A lysine at the end of a short strand stands out at this site, offering a binder both a charged side chain and a stretch of backbone for hydrogen bonding. It belongs to the target, the endoribonuclease YbeY from Thermodesulfobium, and the binder is a helical miniprotein of 93 residues. All structures and binding changes here are computed predictions, not observations.

Target sequence: MSLVLSKRKRYKLNYIKLKKAIKESMNFLGVGDCELSLLLTDNNEIRILNKEFRKSDCPTDVLSFEGDMNLGVLGDIVISVERAREDFVSGSYGEIIPEVAKKNFESYLLWLVIHGILHNLGFDHNDDVSERKMRSKERDCLEKVSQYL

Starting binder: MTDEEKREIAERFREAARRARSPDDLEDAINRLADDYGLPFDEAVAILSVEFEAAEGAEATGLPPGLTEIVMAVLADLRRQLDRILRLLRRRQ

Folding the sequences together gives this model.
């Protein structure tokens, strides 16, 4: 399966719509045939992972783990639903995000996933040029797939 | 989780599998069952894997042979992908 969505418990989310939007985002980004796993979890679990692994520039509500693209594996993305909701409600994103990501919580989660995918594809935001390129890609992808949310 | 609940989950999954048109429909069915029984997704996958591995041949699963092969492949693929991330979490406890 190209996308596996795993969760630790029931969250108040539309999983079918979210899964569809993520699959379409993978298609837009040219990785629709790759394997991606998404784990939806809580603050405690992501803090353990974040403390042990600091391999991503992603916000602390999301971590990404690179796969092996020679094997068609994009990797793993872990999101704390609790932290992501706190950040979404408070507007405390830690960076400038596309306006479409602010429409609803599922759009925000989708942005976190796209952000993690782009990191696994080698995008970064270490200088002004790379940041604009990554943000432009995130925006274009989100605008394309927001219709599913 | 009781043995009776595990059998109920397996029966409900068989009903959903008969209606499934894709591997995604199977994953979605497992997600709904996990929610209904208050289980993490990975635990629901483990329960179903045990139930279907214990069954020998398509007749024992209660599904047509072609669908049985698809179900078994999906469960194996889910376990393989979940094992990747779950190993990271277990190492860090």

The binder's second helix lies along the target's opening strand, near that lysine, K7. A loop and the start of the third helix meet target S6 to R8, while the fourth helix runs from target M1 across the sheet to the helix bearing L49. Each trial alters the current lead, which at first is the starting binder.

## Trial 1: position 40

Should P40→N be avoided? Yes, predicted binding drops sharply. Binder P40 sits in the loop just before the third helix and rests against target R8. Asparagine keeps that contact, but the neighboring binder F41 loses its backbone hydrogen bond to target K7. Proline restricts backbone motion, so it may be holding this corner in shape. The starting binder remains the current lead.

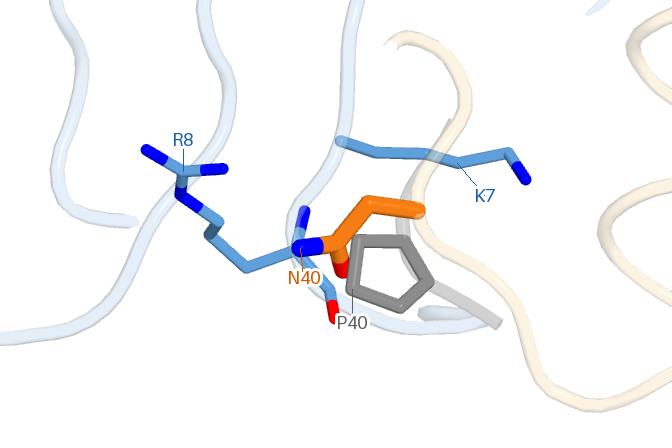
P40→N near target K7 and R8, with the old side chain in gray, the new one in orange and target residues in blue. Here and below, any dashes link polar atoms that lie close in one sampled model; the description keeps to bonds found in a majority of the models.

## Trial 2: position 41

Is F41→Q likely to harm binding? Yes, the predicted harm is large. At the start of the third helix, binder F41 lies against target S6 and pairs its backbone with K7. With glutamine, the binder has no reliable modelled placement. Glutamine could make the same backbone bond, which suggests that the bulky, nonpolar ring matters in its own right. F41 stays.

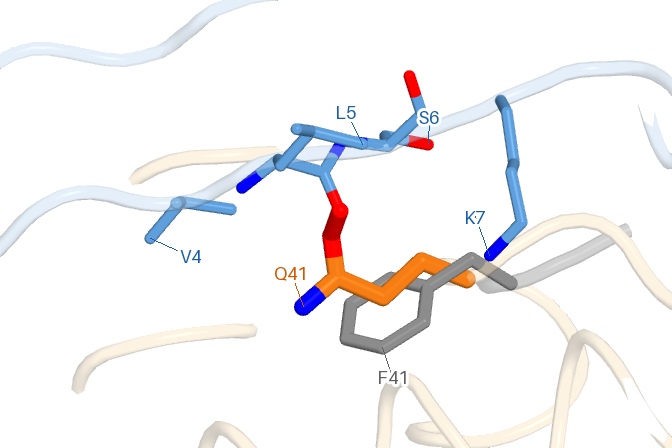
F41→Q beside target V4, L5, S6 and K7.

## Trial 3: position 23

Would you expect P23→D to loosen the binder's hold? It does in the prediction, and by a lot. Binder P23, early in the second helix, only grazes target M1, yet the aspartate variant cannot be placed with confidence. So faint a contact does not explain the loss. Proline may help start the helix, or a charge may be unwelcome beside methionine. P23 is retained.

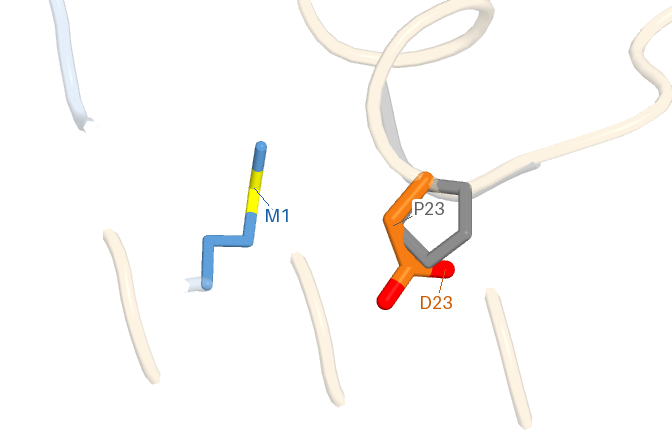
P23→D near target M1, with the variant laid onto the earlier design's pose.

## Trial 4: positions 42 and 78

Would you regret ordering D42→S together with L78→K? Probably, since predicted binding is far worse. Binder D42, in the third helix, forms a salt bridge with target R8, and L78, in the fourth, leans on target V4. The variant has no dependable pose. Serine gives up a charge pair and lysine brings a charge to a nonpolar contact, but this trial cannot divide the blame. Neither is kept.

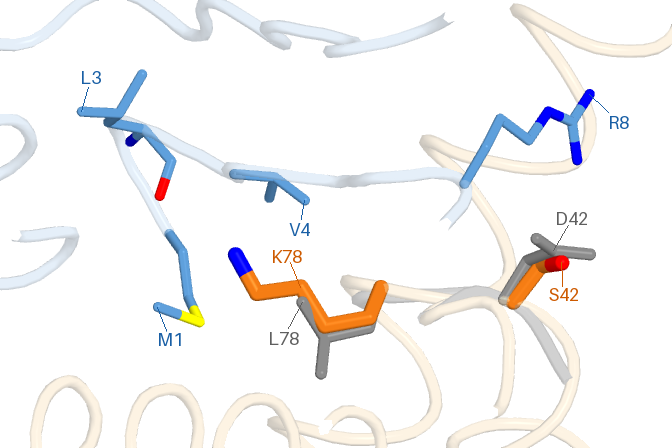
L78→K and D42→S with target M1, L3, V4 and R8, the variant laid onto the earlier design's pose.

## Trial 5: position 89

Is L89→R one to avoid? Yes, computed binding falls steeply. Binder L89, late in the fourth helix, nestles against target E45 and L49. Arginine might seem a natural partner for that glutamate, but no convincing complex emerges. Leucine probably suits the spot because it fits against L49 and the hydrocarbon portion of E45. The current lead is unchanged.

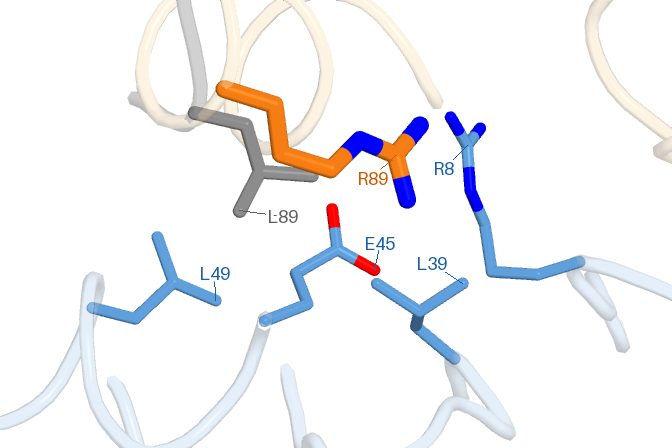
L89→R among target R8, L39, E45 and L49.

## Trial 6: position 84

Is R84→H likely to be harmful? Yes, very much so in the prediction. From the fourth helix, binder R84 lies against target D76 and forms a salt bridge with it. With histidine, the binder's position becomes uncertain. Histidine is shorter and mostly uncharged at neutral pH, so it plausibly lacks both the reach and the charge for this aspartate. R84 stays.

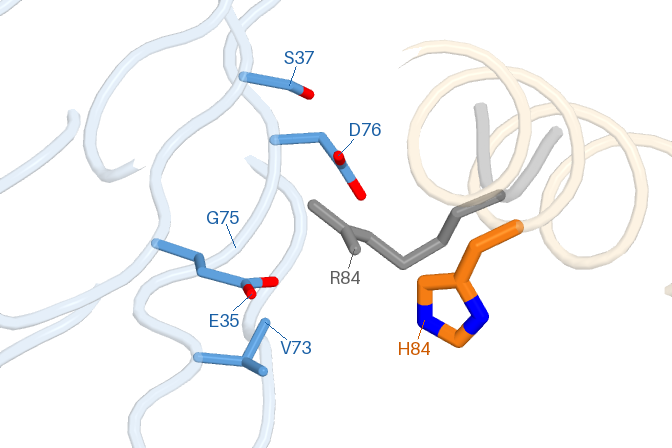
R84→H near target E35, S37, V73, G75 and D76, with the variant laid onto the earlier design's pose.

## Trial 7: positions 82 and 92

Would you expect L82→T with R92→G to loosen the hold? The prediction is that they tighten it. Both lie in the binder's fourth helix. L82 rests on target V4, whereas threonine only brushes S6. R92 contacts target E52 and forms a salt bridge with it, whereas glycine just skims I48 and E52. Elsewhere, binder F41 gains contact with target K7.

Thinner contacts at both positions do not readily explain the improvement. Smaller residues may let the binder settle better, but neither substitution can be credited alone. Both enter the current lead.

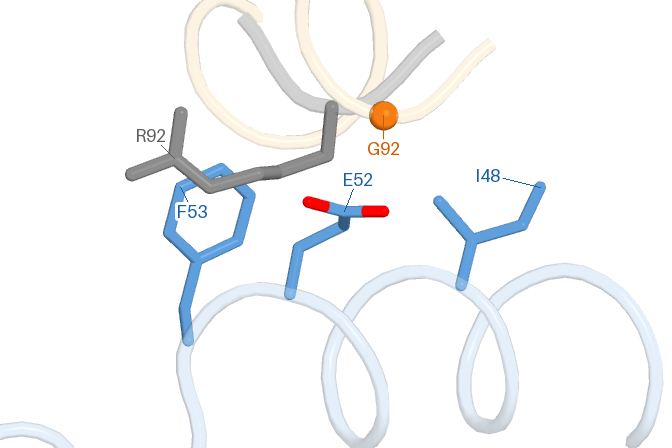
R92→G beside target I48, E52 and F53.

## Trial 8: position 27

Is E27→Q an order you would regret? No, it improves predicted binding. Binder E27, in the second helix, touches target M1, hydrogen bonds to the backbone of L5 and forms a salt bridge with K19. Glutamine gives up the bridge, keeps the other contacts and adds a hydrogen bond to the backbone of target L3. Its amide can both donate and accept, which seems to suit an exposed strand better than a carboxylate that only accepts. Q27 is carried forward.

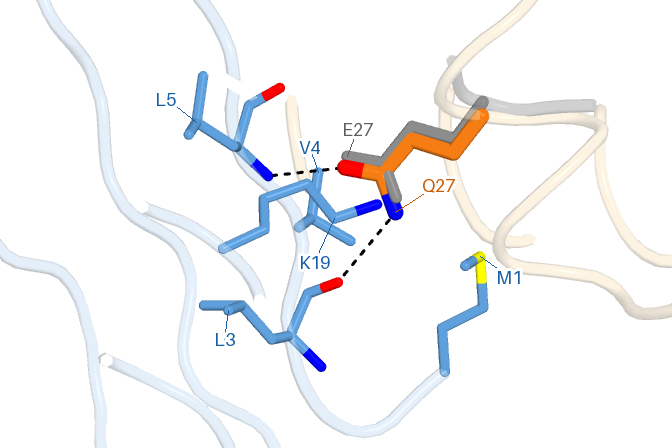
E27→Q with target M1, L3, V4, L5 and K19.

## Trial 9: position 27 again

Should Q27→M be avoided? Yes, modelled binding drops. Methionine lies against target M1, V4 and K19, but cannot reproduce glutamine's hydrogen bonds to the L3 and L5 backbone. Elsewhere, binder R84 gains a salt bridge with target E35, while binder D24 loses one with target K19, among other shifts. Nonpolar contact appears to be a poor trade for satisfying the strand's backbone, and Q27 stays.

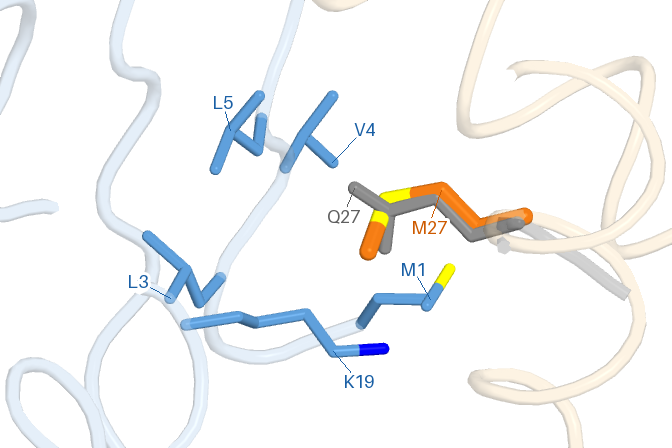
Q27→M with target M1, L3, V4, L5 and K19.

## Trial 10: position 49

Is S49→T likely to harm binding? No, it is predicted to help. Neither serine nor threonine at this spot in the binder's third helix makes lasting contact with the target. Farther off, binder R84 gains a hydrogen bond to the backbone of target E66, while binder F41 and I85 lose contact with target K7 and L39, respectively. These shifts leave the gain unexplained, though the added methyl group might adjust packing within the binder. T49 joins the current lead.

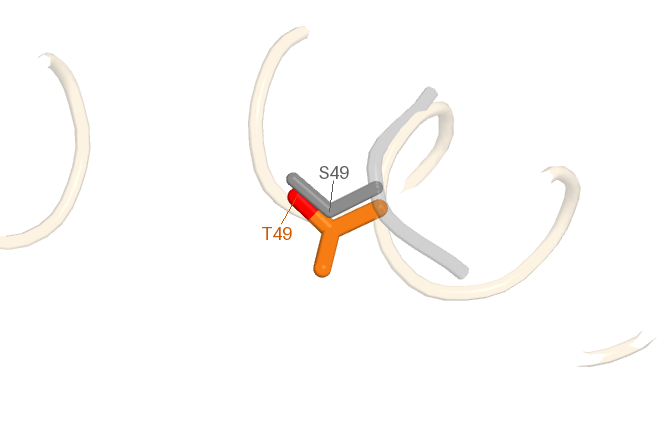
S49→T, with no target residue close enough to be drawn.

## Trial 11: positions 62 and 81

Would you expect G62→D with Q81→M to loosen the hold? The computed hold is about the same. Binder position 62 is in a loop and has no persistent target contact either way. Binder Q81, in the fourth helix, touches target V4 and E35 and hydrogen bonds to the M1 backbone. Methionine keeps the first two partners and loses that bond, while a backbone hydrogen bond to target S37 appears. Binder P23 and D77 also let go of target M1, and D77 moves clear of the like-charged E35. Gains and losses may cancel, and neither substitution is adopted.

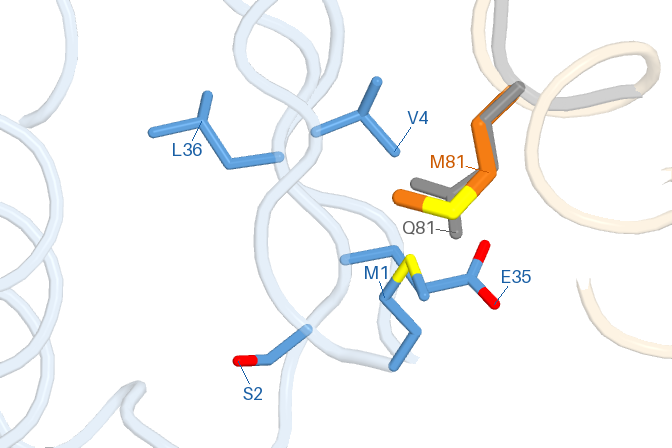
Q81→M near target M1, S2, V4, E35 and L36.

## Trial 12: position 40 again

Would you regret ordering P40→E? Probably, as predicted binding gets much worse. Glutamate keeps the binder loop's contact with target R8 and even adds a salt bridge to it. However, binder D28 loses target I16, and binder I85 exchanges target L49 and F65 for L39. Since asparagine also fares badly here, proline's control of the loop probably matters more than an extra charge pair. P40 stays.

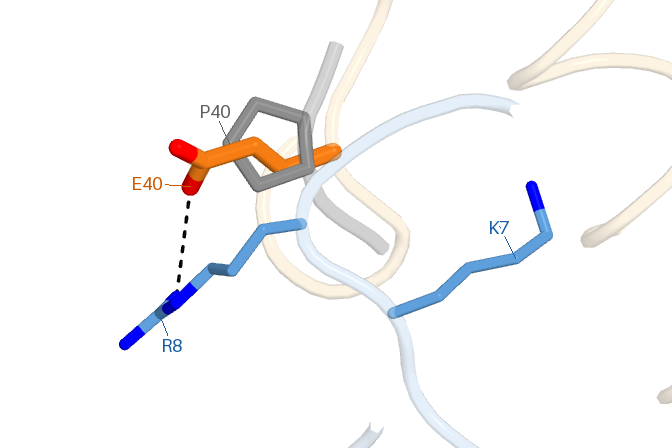
P40→E beside target K7 and R8.

## Trial 13: position 85

Should you steer clear of I85→D? Yes, the predicted loss of binding is large. Binder I85 projects from the fourth helix into a mostly nonpolar patch formed by target L49, F65, D76 and V78. The aspartate variant finds no trustworthy pose. It would place a negative charge among greasy side chains and beside another aspartate, a likely reason for the loss. I85 is kept.

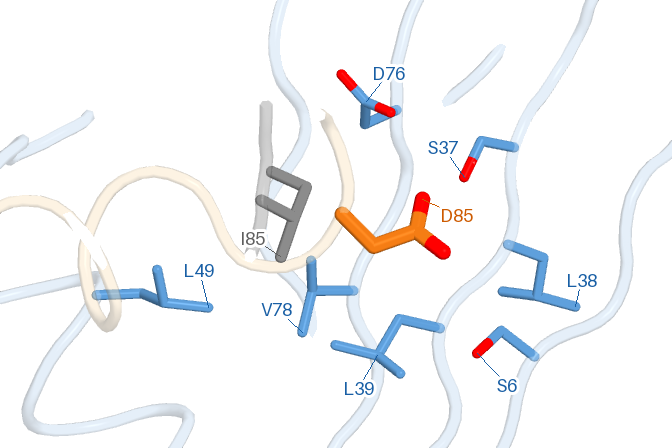
I85→D among target S6, S37, L38, L39, L49, D76 and V78, with the variant laid onto the earlier design's pose.

## Trial 14: position 31

Is N31→W likely to be harmful? Yes, it is expected to weaken binding greatly. Binder N31, in the second helix, sits against target K7 and makes hydrogen bonds involving backbone with both L5 and K7. With tryptophan, the arrangement of the complex is unresolved. The large ring probably crowds the strand and cannot stand in for a compact amide. N31 remains.

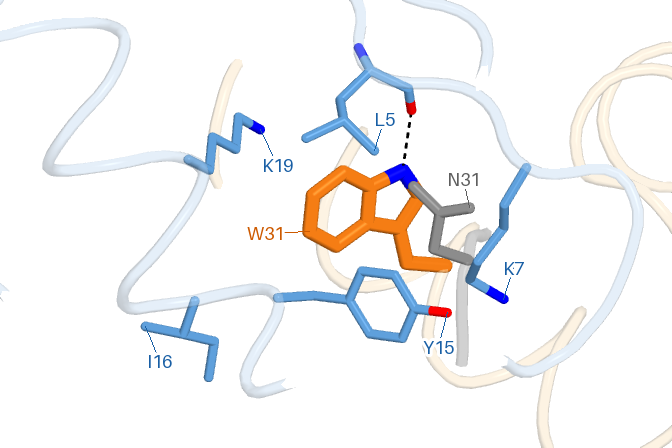
N31→W near target L5, K7, Y15, I16 and K19.

## Trial 15: positions 82 and 89

Would you expect T82→S with L89→Y to loosen the hold? Yes, the modelled hold is far weaker. In the binder's fourth helix, T82 lightly touches target V4, S6 and S37, while L89 fits against target E45, I48 and L49. The variant cannot be positioned reliably. Tyrosine may be too bulky, as arginine may be at the same position, but serine's lost methyl group could also contribute. Neither is carried forward.

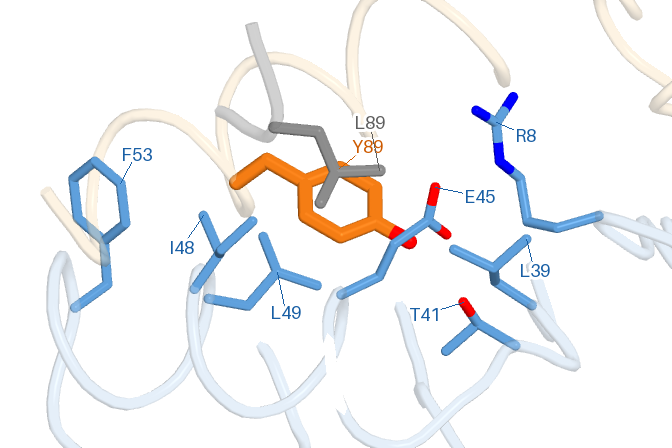
L89→Y among target R8, L39, T41, E45, I48, L49 and F53, with the variant laid onto the earlier design's pose.

## Trial 16: position 77

Is D77→I an order you would regret? Probably, because computed binding is far worse. Binder D77, in the fourth helix, hydrogen bonds to the backbone of target M1 but sits near the like-charged E35. Isoleucine removes that repulsion and still touches M1, yet the hydrogen bond goes. Binder Q81 also loses its own bond to M1 and its contact with E35. The polar grip on the target's first residue seems to outweigh the repulsion here, and D77 stays.

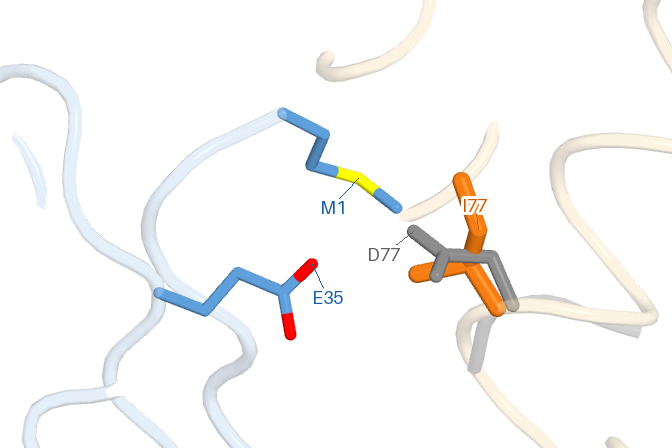
D77→I beside target M1 and E35.

## Trial 17: position 42

Should D42→S be avoided on its own? Yes, predicted binding drops. The binder's salt bridge with target R8 becomes a hydrogen bond, presumably a weaker attachment, and binder R84 loses its bond to the backbone of target E66. The setback is milder than in trial 4, hinting that L78→K adds harm there, although the two trials start from different leads. D42 is retained.

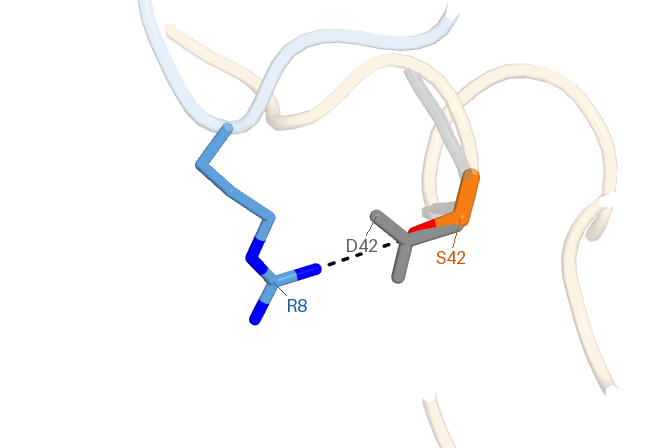
D42→S beside target R8.

## What the target wants

The best design overall is the lead from trial 10, carrying E27→Q, S49→T, L82→T and R92→G. Its predicted binding is far better than the starting binder's, and its interface is modelled with confidence.

Final binder: MTDEEKREIAERFREAARRARSPDDLQDAINRLADDYGLPFDEAVAILTVEFEAAEGAEATGLPPGLTEIVMAVLADLRRQTDRILRLLRRGQ

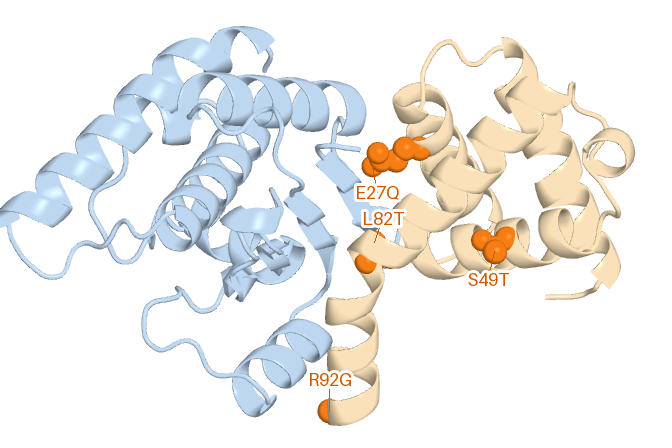
The whole final complex, with the target in pale blue, the binder in pale orange and side chains that differ from the start as orange spheres.

Along the target's opening strand, the predictions favor side chains that hydrogen bond to backbone: binder Q27 for target L3 and L5, N31 for L5, and D77 for M1. They also favor the ring of binder F41 against target S6, and prolines at binder positions 23 and 40, perhaps for the shape these impose.

The nonpolar surfaces call for aliphatic side chains, with binder I85 against target L49, F65 and V78, and L89 against target I48 and L49. Binder L78 and L88 extend this packing, though neither is tested alone. The favored charge pairs are binder D42 with target R8 and binder R84 with target D76. Smaller residues at binder positions 82 and 92 help as a pair, and threonine at 49 helps without a direct contact.

The predictions argue against charges at binder positions 85 and 89, a bulky ring at 31, and greasy replacements for the hydrogen bonding residues at 27 and 77. They give no reason to chase salt bridges for their own sake, since the final design sheds those at positions 27 and 92, and the one gained at 40 comes with a large predicted loss.